Mutating a minibinder against a DUF1840 protein

The target is a DUF1840 domain-containing protein from Burkholderiaceae.

Target sequence: MLVKFHSNATPDVVMLRDLAGYLLGIIGKRIGSRGVILHDEVGTAIDRLETVLKEDERIAYEHGAVYHPLSRTAEPSGMGLQSRALPFLDMLREARRKDADIIWSA

Starting binder sequence: SSEELIEAVARRLGAEVVEVIEEDGVKYVLARRDGYYFSFAARGNKYIHFAAMARSRRRARESLRLFMEFLRRVGFQAVGSSAVLEVLQ

The two are predicted to dock like this:
Amino acid sequence: MLVKFHSNATPDVVMLRDLAGYLLGIIGKRIGSRGVILHDEVGTAIDRLETVLKEDERIAYEHGAVYHPLSRTAEPSGMGLQSRALPFLDMLREARRKDADIIWSA
Amino acid sequence: SSEELIEAVARRLGAEVVEVIEEDGVKYVLARRDGYYFSFAARGNKYIHFAAMARSRRRARESLRLFMEFLRRVGFQAVGSSAVLEVLQ
């Protein structure tokens, strides 16, 4: 099940619902059937997301990927939330630069 | 060109192109960064990110097929091929 994010500032970003719900939760939104990140909310959304990504990275550094709270994988290389959020974070950054809204539908 | 677009998008993602599948005028790209995979679709000067990660090539292809099916059902235009990155011009 896929969720589509659209902004006039960027190409669309499509992602699986579980990831979309997680990222939207970080920025204070609920996934629902549709929603909006208003242009004046985008800066705050970036700040919230970057804060979580920095904390995720610090925890992985201090404890290794196996013990990271946001990652339950036992894989040695581990995959951080930062890499999984990259297309969405890029969309937020471009929307901020161009003063654009982001809308989504599920 | 679509080749230039694919290279620019992969560079923006910090990823290496691993596979390109062309279907109905759309190029579906699987790209790899470190130990994980990304996908996007390109047509002309426009592209759409698929923000899903996979830890293996097999799972990445499964996710890419889901993305391909979605775009086929709704059409590339309906998803929003309305923006073009200036770096590609």

All structures and binding outcomes here come from computation, not measurement.

Q: Would F50L with R55Y be considered an affinity-maturing step?

A: No, the pair is predicted to erode affinity. In the starting binder, Phe50 on strand 4 rests against the target's Leu2, Val14 and Met15, while loop residue Arg55 meets target Met79. The variant cannot be placed reliably on the target. Leucine may underfill the hydrophobic patch, but either mutation could be responsible.

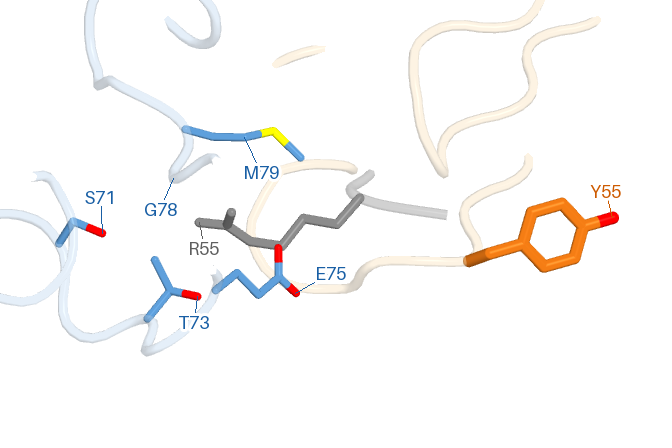
R55Y overlaid on the starting pose near target Glu75 and Met79, with the old side chain gray, the new one orange and target residues blue. These views use one predicted model apiece and draw its polar contacts as dashes; the description keeps to bonds found in a majority of the models.

Q: Is the interaction with the target likely to be reinforced by A83D?

A: No, it is likely undermined. Ala83, on binder helix 3, only grazes target Pro11, and with aspartate the binding mode becomes uncertain. So faint a contact explains little, though a charge may be hard to accommodate here.

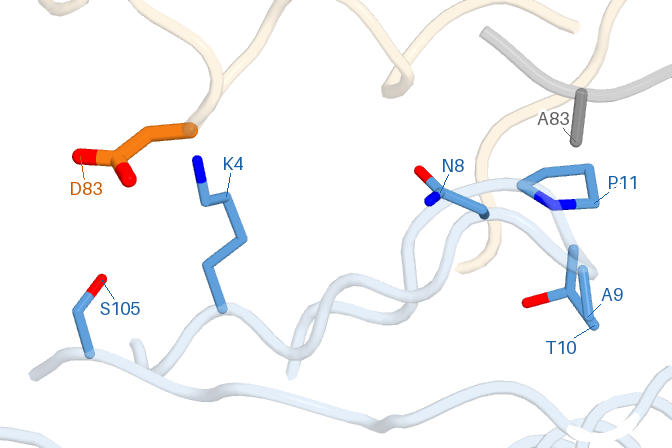
A83D overlaid on the starting pose near target Lys4, Thr10 and Pro11.

Q: Does I48K render the binder less effective at binding the target?

A: Yes, it is predicted to be less effective. Ile48 on binder strand 4 lies against target Asp12. Lysine might look like a natural partner for that acid, yet no convincing complex emerges. Isoleucine's branched, strand-favoring shape may matter more than charge pairing.

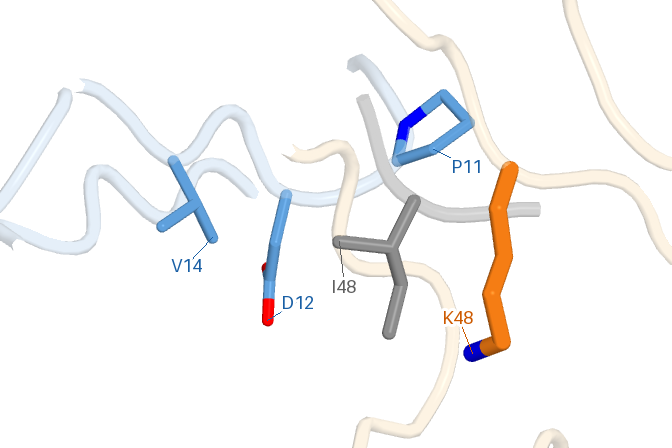
I48K beside target Pro11, Asp12 and Val14.

Q: Would the V79E variant hurt the binder's grip on the target?

A: No, it would improve the predicted grip, and it becomes the current lead. Binder loop residue Val79 leans on target Lys4 and Asp12, whereas glutamate just brushes target His6. The binder shifts, bringing its Phe67 onto target Val14 and its Phe70 onto target Lys4, while giving up some contacts with target Met79, Ser83 and Arg84. The benefit may come from this reseating of helix 2 more than from the glutamate's own contact.

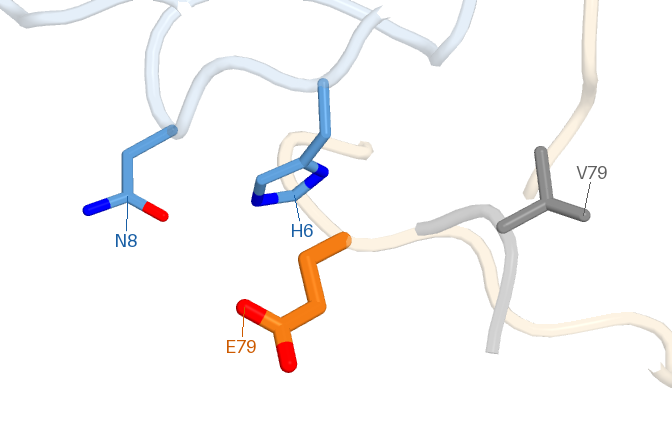
V79E near target His6 and Asn8, with the old binder overlaid on the new pose.

Q: Is E79L expected to increase the affinity of the binder for the target?

A: No; a large decrease is expected. Replacing the glutamate near target His6 leaves the binder without a dependable placement. Since valine and leucine both trail glutamate, this loop position seems to prefer a polar or acidic side chain.

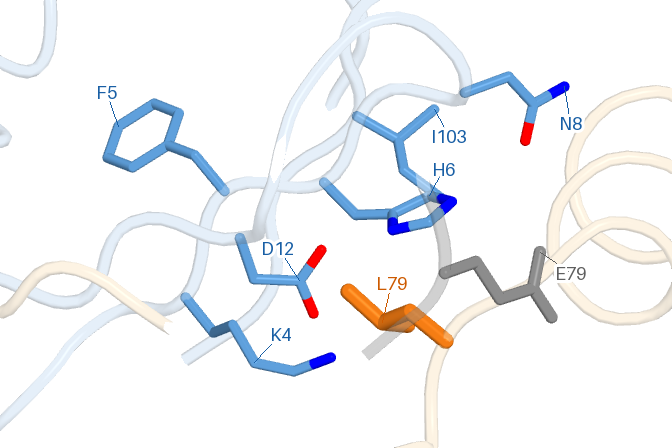
E79L overlaid on the earlier pose near target Lys4, His6 and Asp12.

Q: Would A52D count as an affinity-maturing mutation?

A: Yes, it matures predicted affinity and joins V79E in the current lead. Ala52, in the binder loop after strand 4, has no consistent partner at this stage, and aspartate lightly touches target Leu16. Attraction to the nearby target Arg84 is conceivable, but no salt bridge appears, so the cause remains open.

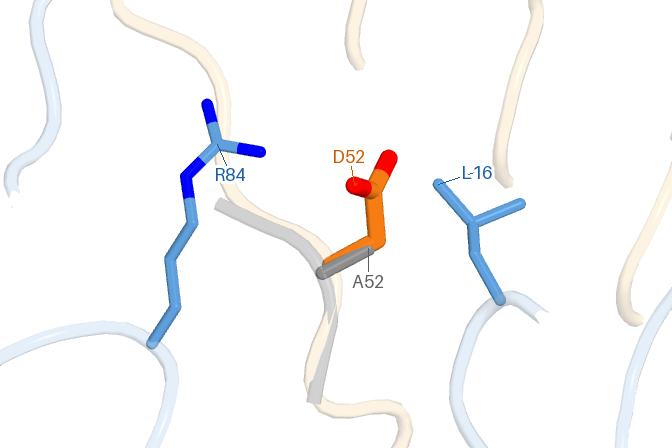
A52D beside target Leu16 and Arg84.

Q: Is D52L likely to reinforce the interaction?

A: No, it likely undermines it severely. Leucine makes fuller contact with target Leu16 than aspartate does, but binder Phe50 loses target Met15. The extra hydrophobic contact may come at the expense of the neighboring strand's fit.

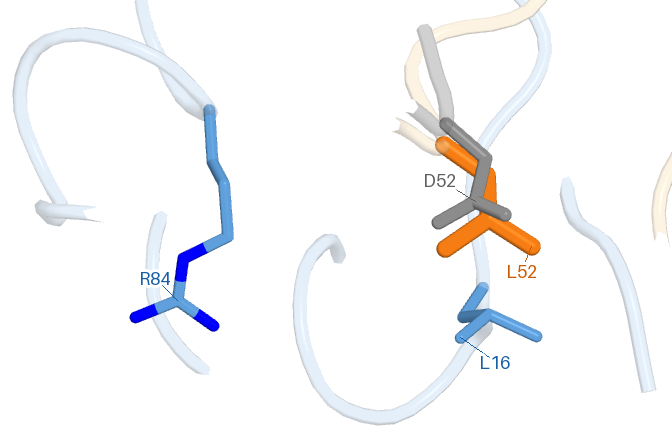
D52L beside target Leu16 and Arg84.

Q: Does R59Y make the binder less effective?

A: Yes, it is less effective in the prediction. Arg59 on binder helix 2 has no lasting contact with the target, and tyrosine only skims target Glu75. Binder Phe50 again parts from target Met15, which may outweigh so small a gain.

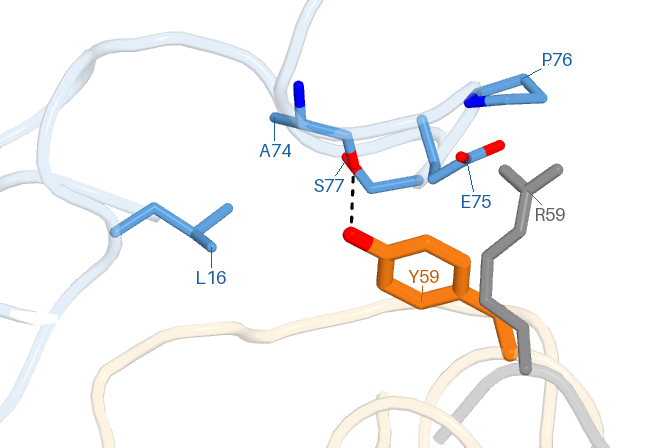
R59Y near target Glu75, Pro76 and Ser77.

Q: Would R59W together with G80I hurt the binder's grip?

A: Yes, the pair would greatly weaken modelled binding. Unlike arginine, tryptophan hydrogen-bonds to target His68 and lies against the target's His68, Leu70 and Ser71. Binder loop position 80 trades a faint touch on target His6 for packing against target Ile103. The binder moves, its Val84 gaining target Arg34 and its Val87 losing target Gly35. These contacts do not explain the drop. Losing glycine's flexibility might, but this step cannot separate the two mutations.

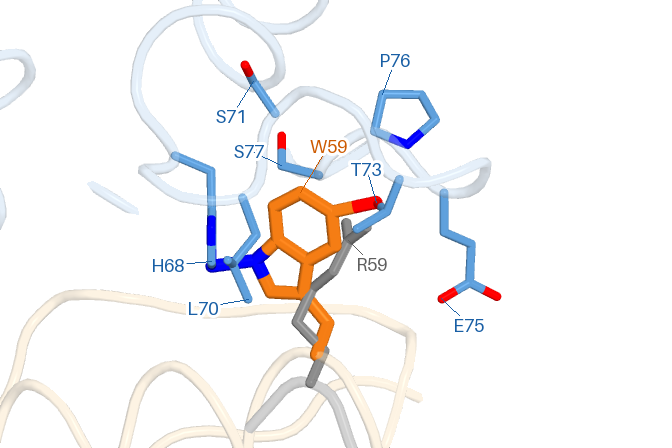
R59W beside target His68, Leu70 and Ser71.

Q: Is A51L with L88K expected to increase affinity?

A: No; a decrease is expected. At binder loop position 51, leucine keeps alanine's backbone hydrogen bond to target Val14 and its contact with target Pro87, and adds target Val13 and Met15. On helix 3, lysine gives up Leu88's slight touch on target Val36. The binder shifts so that its Met53 reaches target Arg84, but helix 3 loses contacts with target Arg34, Gly35 and Ile103. That loss may be the cost, whichever mutation causes it.

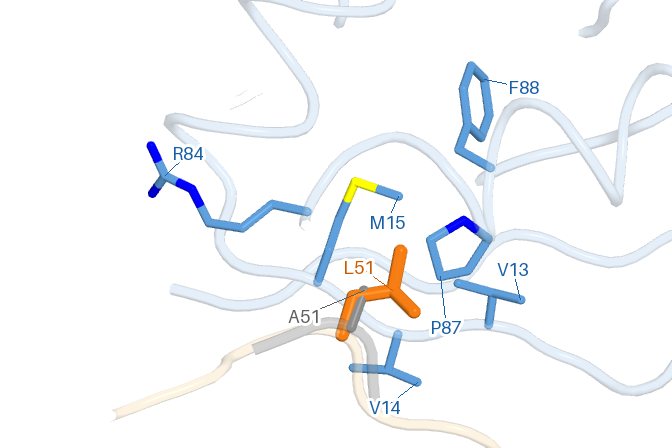
A51L among target Val13, Val14, Met15 and Pro87.

Q: Would Y47F with F50Y be considered affinity-maturing?

A: No, predicted affinity stays about flat, and the current lead is unchanged. Binder position 47 still covers target Pro11, and position 50 keeps target Leu2 and Val14 while losing Met15. Both strand positions remain aromatic, which suggests that the rings matter more than the hydroxyls, although opposing effects could cancel.

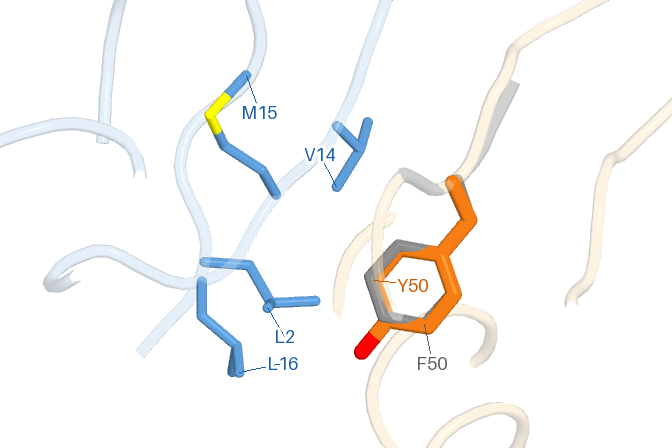
F50Y beside target Leu2, Val14 and Met15.

Q: Is the interaction likely to be reinforced by Y47A?

A: No, it is likely to be badly undermined. Binder Tyr47 lays its ring on target Pro11, while alanine scarcely reaches target Pro11 and Asp12. As the binder slides, its His49 swaps target Pro87 for Pro11, and helix 3 loses contacts with target Arg34 and Ile103. A new salt bridge from binder Arg59 to target Glu75 does not compensate. Aromatic rings stack well on proline, and this one probably holds the strand in place.

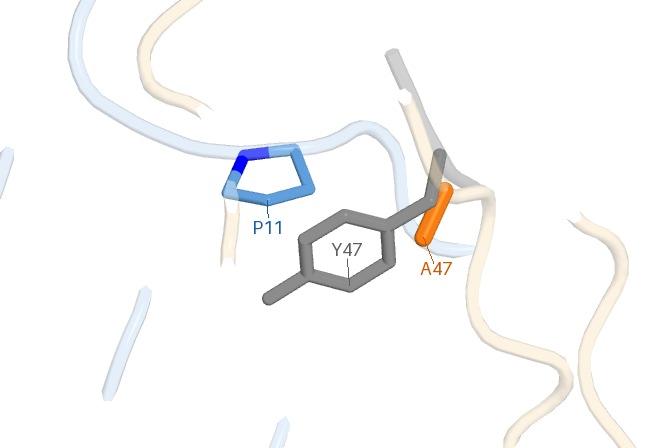
Y47A beside target Pro11.

Q: Do M53L and V84A together render the binder less effective?

A: No, it is predicted to be more effective, and both join the current lead. In the binder loop, Leu53 keeps methionine's contacts with target Met79 and Ser83 and adds target Arg84. On helix 3, Val84's packing against target Ile103 gives way to alanine's light touch on target Asp101 and Ile103. Leucine may fit more snugly, or alanine may give the helix room, but neither is tested alone.

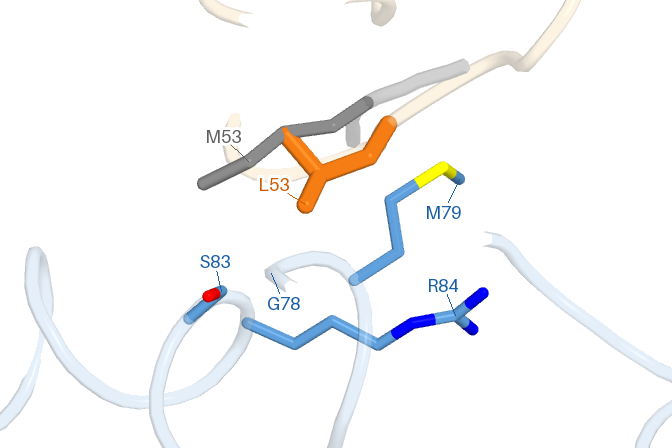
M53L beside target Met79, Ser83 and Arg84.

Q: Would the I48R variant hurt the binder's grip?

A: Yes, it would sharply weaken predicted binding. Binder Ile48 now contacts both Asp12 and Val14 of the target, and arginine yields no well-defined complex. As with lysine, a long, positively charged side chain seems a poor substitute for compact hydrophobic packing.

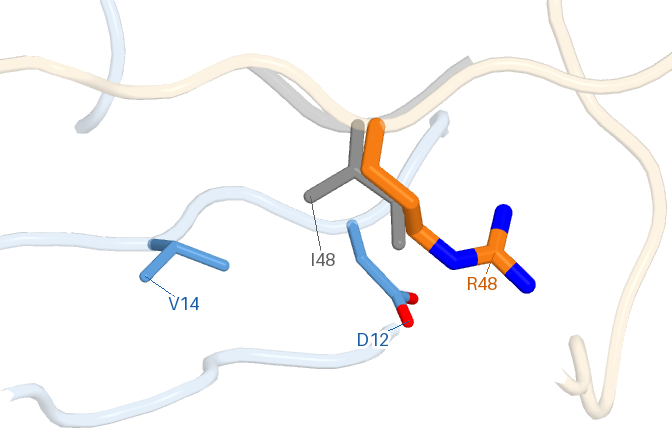
I48R beside target Asp12 and Val14.

Q: Is D52M with R59T expected to raise affinity?

A: No; a steep decrease is expected. Binder Asp52 now rests against target Leu16, as does methionine, and neither residue at binder position 59 steadily engages the target. The binder shifts, and its Ile48 loses target Val14. The result echoes D52L, hinting that position 52 disfavors hydrophobic bulk, though R59T may contribute.

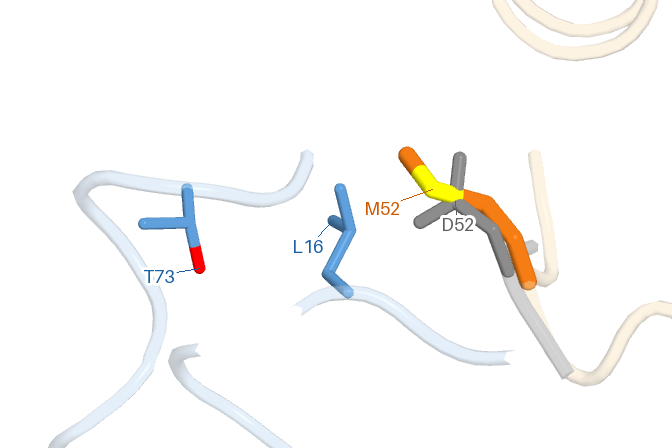
D52M near target Leu16 and Thr73.

Q: Would F70S be considered an affinity-maturing mutation?

A: No, it heavily erodes predicted affinity. Phe70 on binder helix 2 spans the target's Leu2, Val3, Lys4 and Val14. With serine, no trustworthy arrangement is found, probably because a small polar group cannot cover that stretch of sheet.

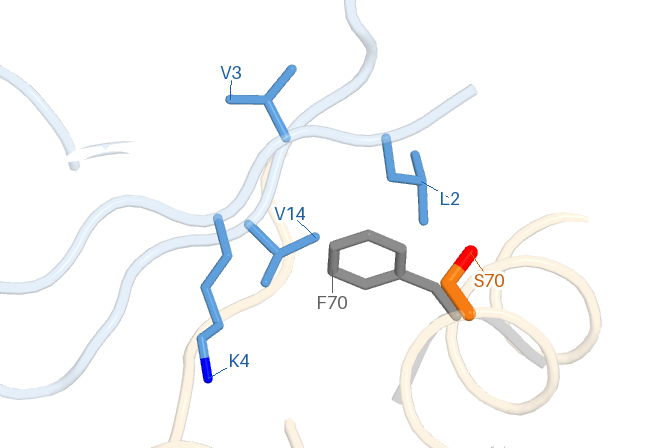
F70S overlaid on the earlier pose beside target Leu2, Val3, Lys4 and Val14.

The best design of the series carries A52D, M53L, V79E and V84A. It ranks far above the start, with a confidently predicted interface.

Final binder sequence: SSEELIEAVARRLGAEVVEVIEEDGVKYVLARRDGYYFSFAARGNKYIHFADLARSRRRARESLRLFMEFLRRVGFQAEGSSAALEVLQ

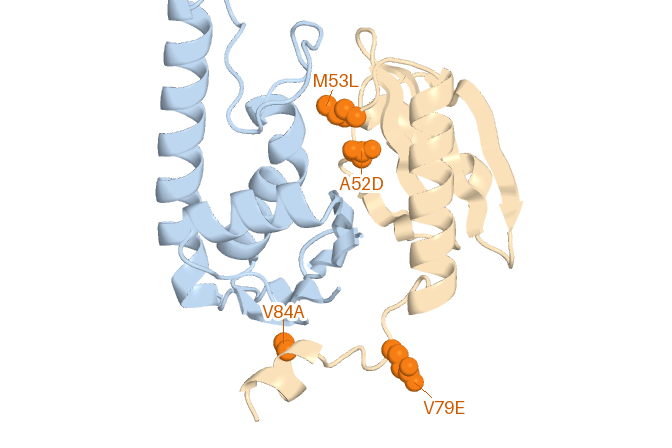
The final complex, with the target pale blue, the binder pale orange and side chains that differ from the start as orange spheres.

The predictions favor a binder that pairs with the target's strand, using backbone hydrogen bonds from binder His49 and Ala51 to target Asp12 and Val14. Around that pairing, they favor an aromatic ring at binder position 47 over target Pro11, isoleucine at 48, and aromatic rings at 50 and 70 over target Leu2 and Val14. Toward the edges, they prefer acidic residues at binder positions 52 and 79, and Leu53 against target Met79, Ser83 and Arg84 in combination with binder Ala84. Helix 3 is best kept close to target Arg34, Val36 and Ile103.

On the binder, the predictions argue against positive charge at 48, aspartate at 83, hydrophobic bulk at 52 or 79, and small residues at 47 or 70. Larger side chains at 51, 59 and 80 can add contacts, but every variant carrying one ranks lower, so preserving the central strand's fit looks more valuable than reaching for extra surface.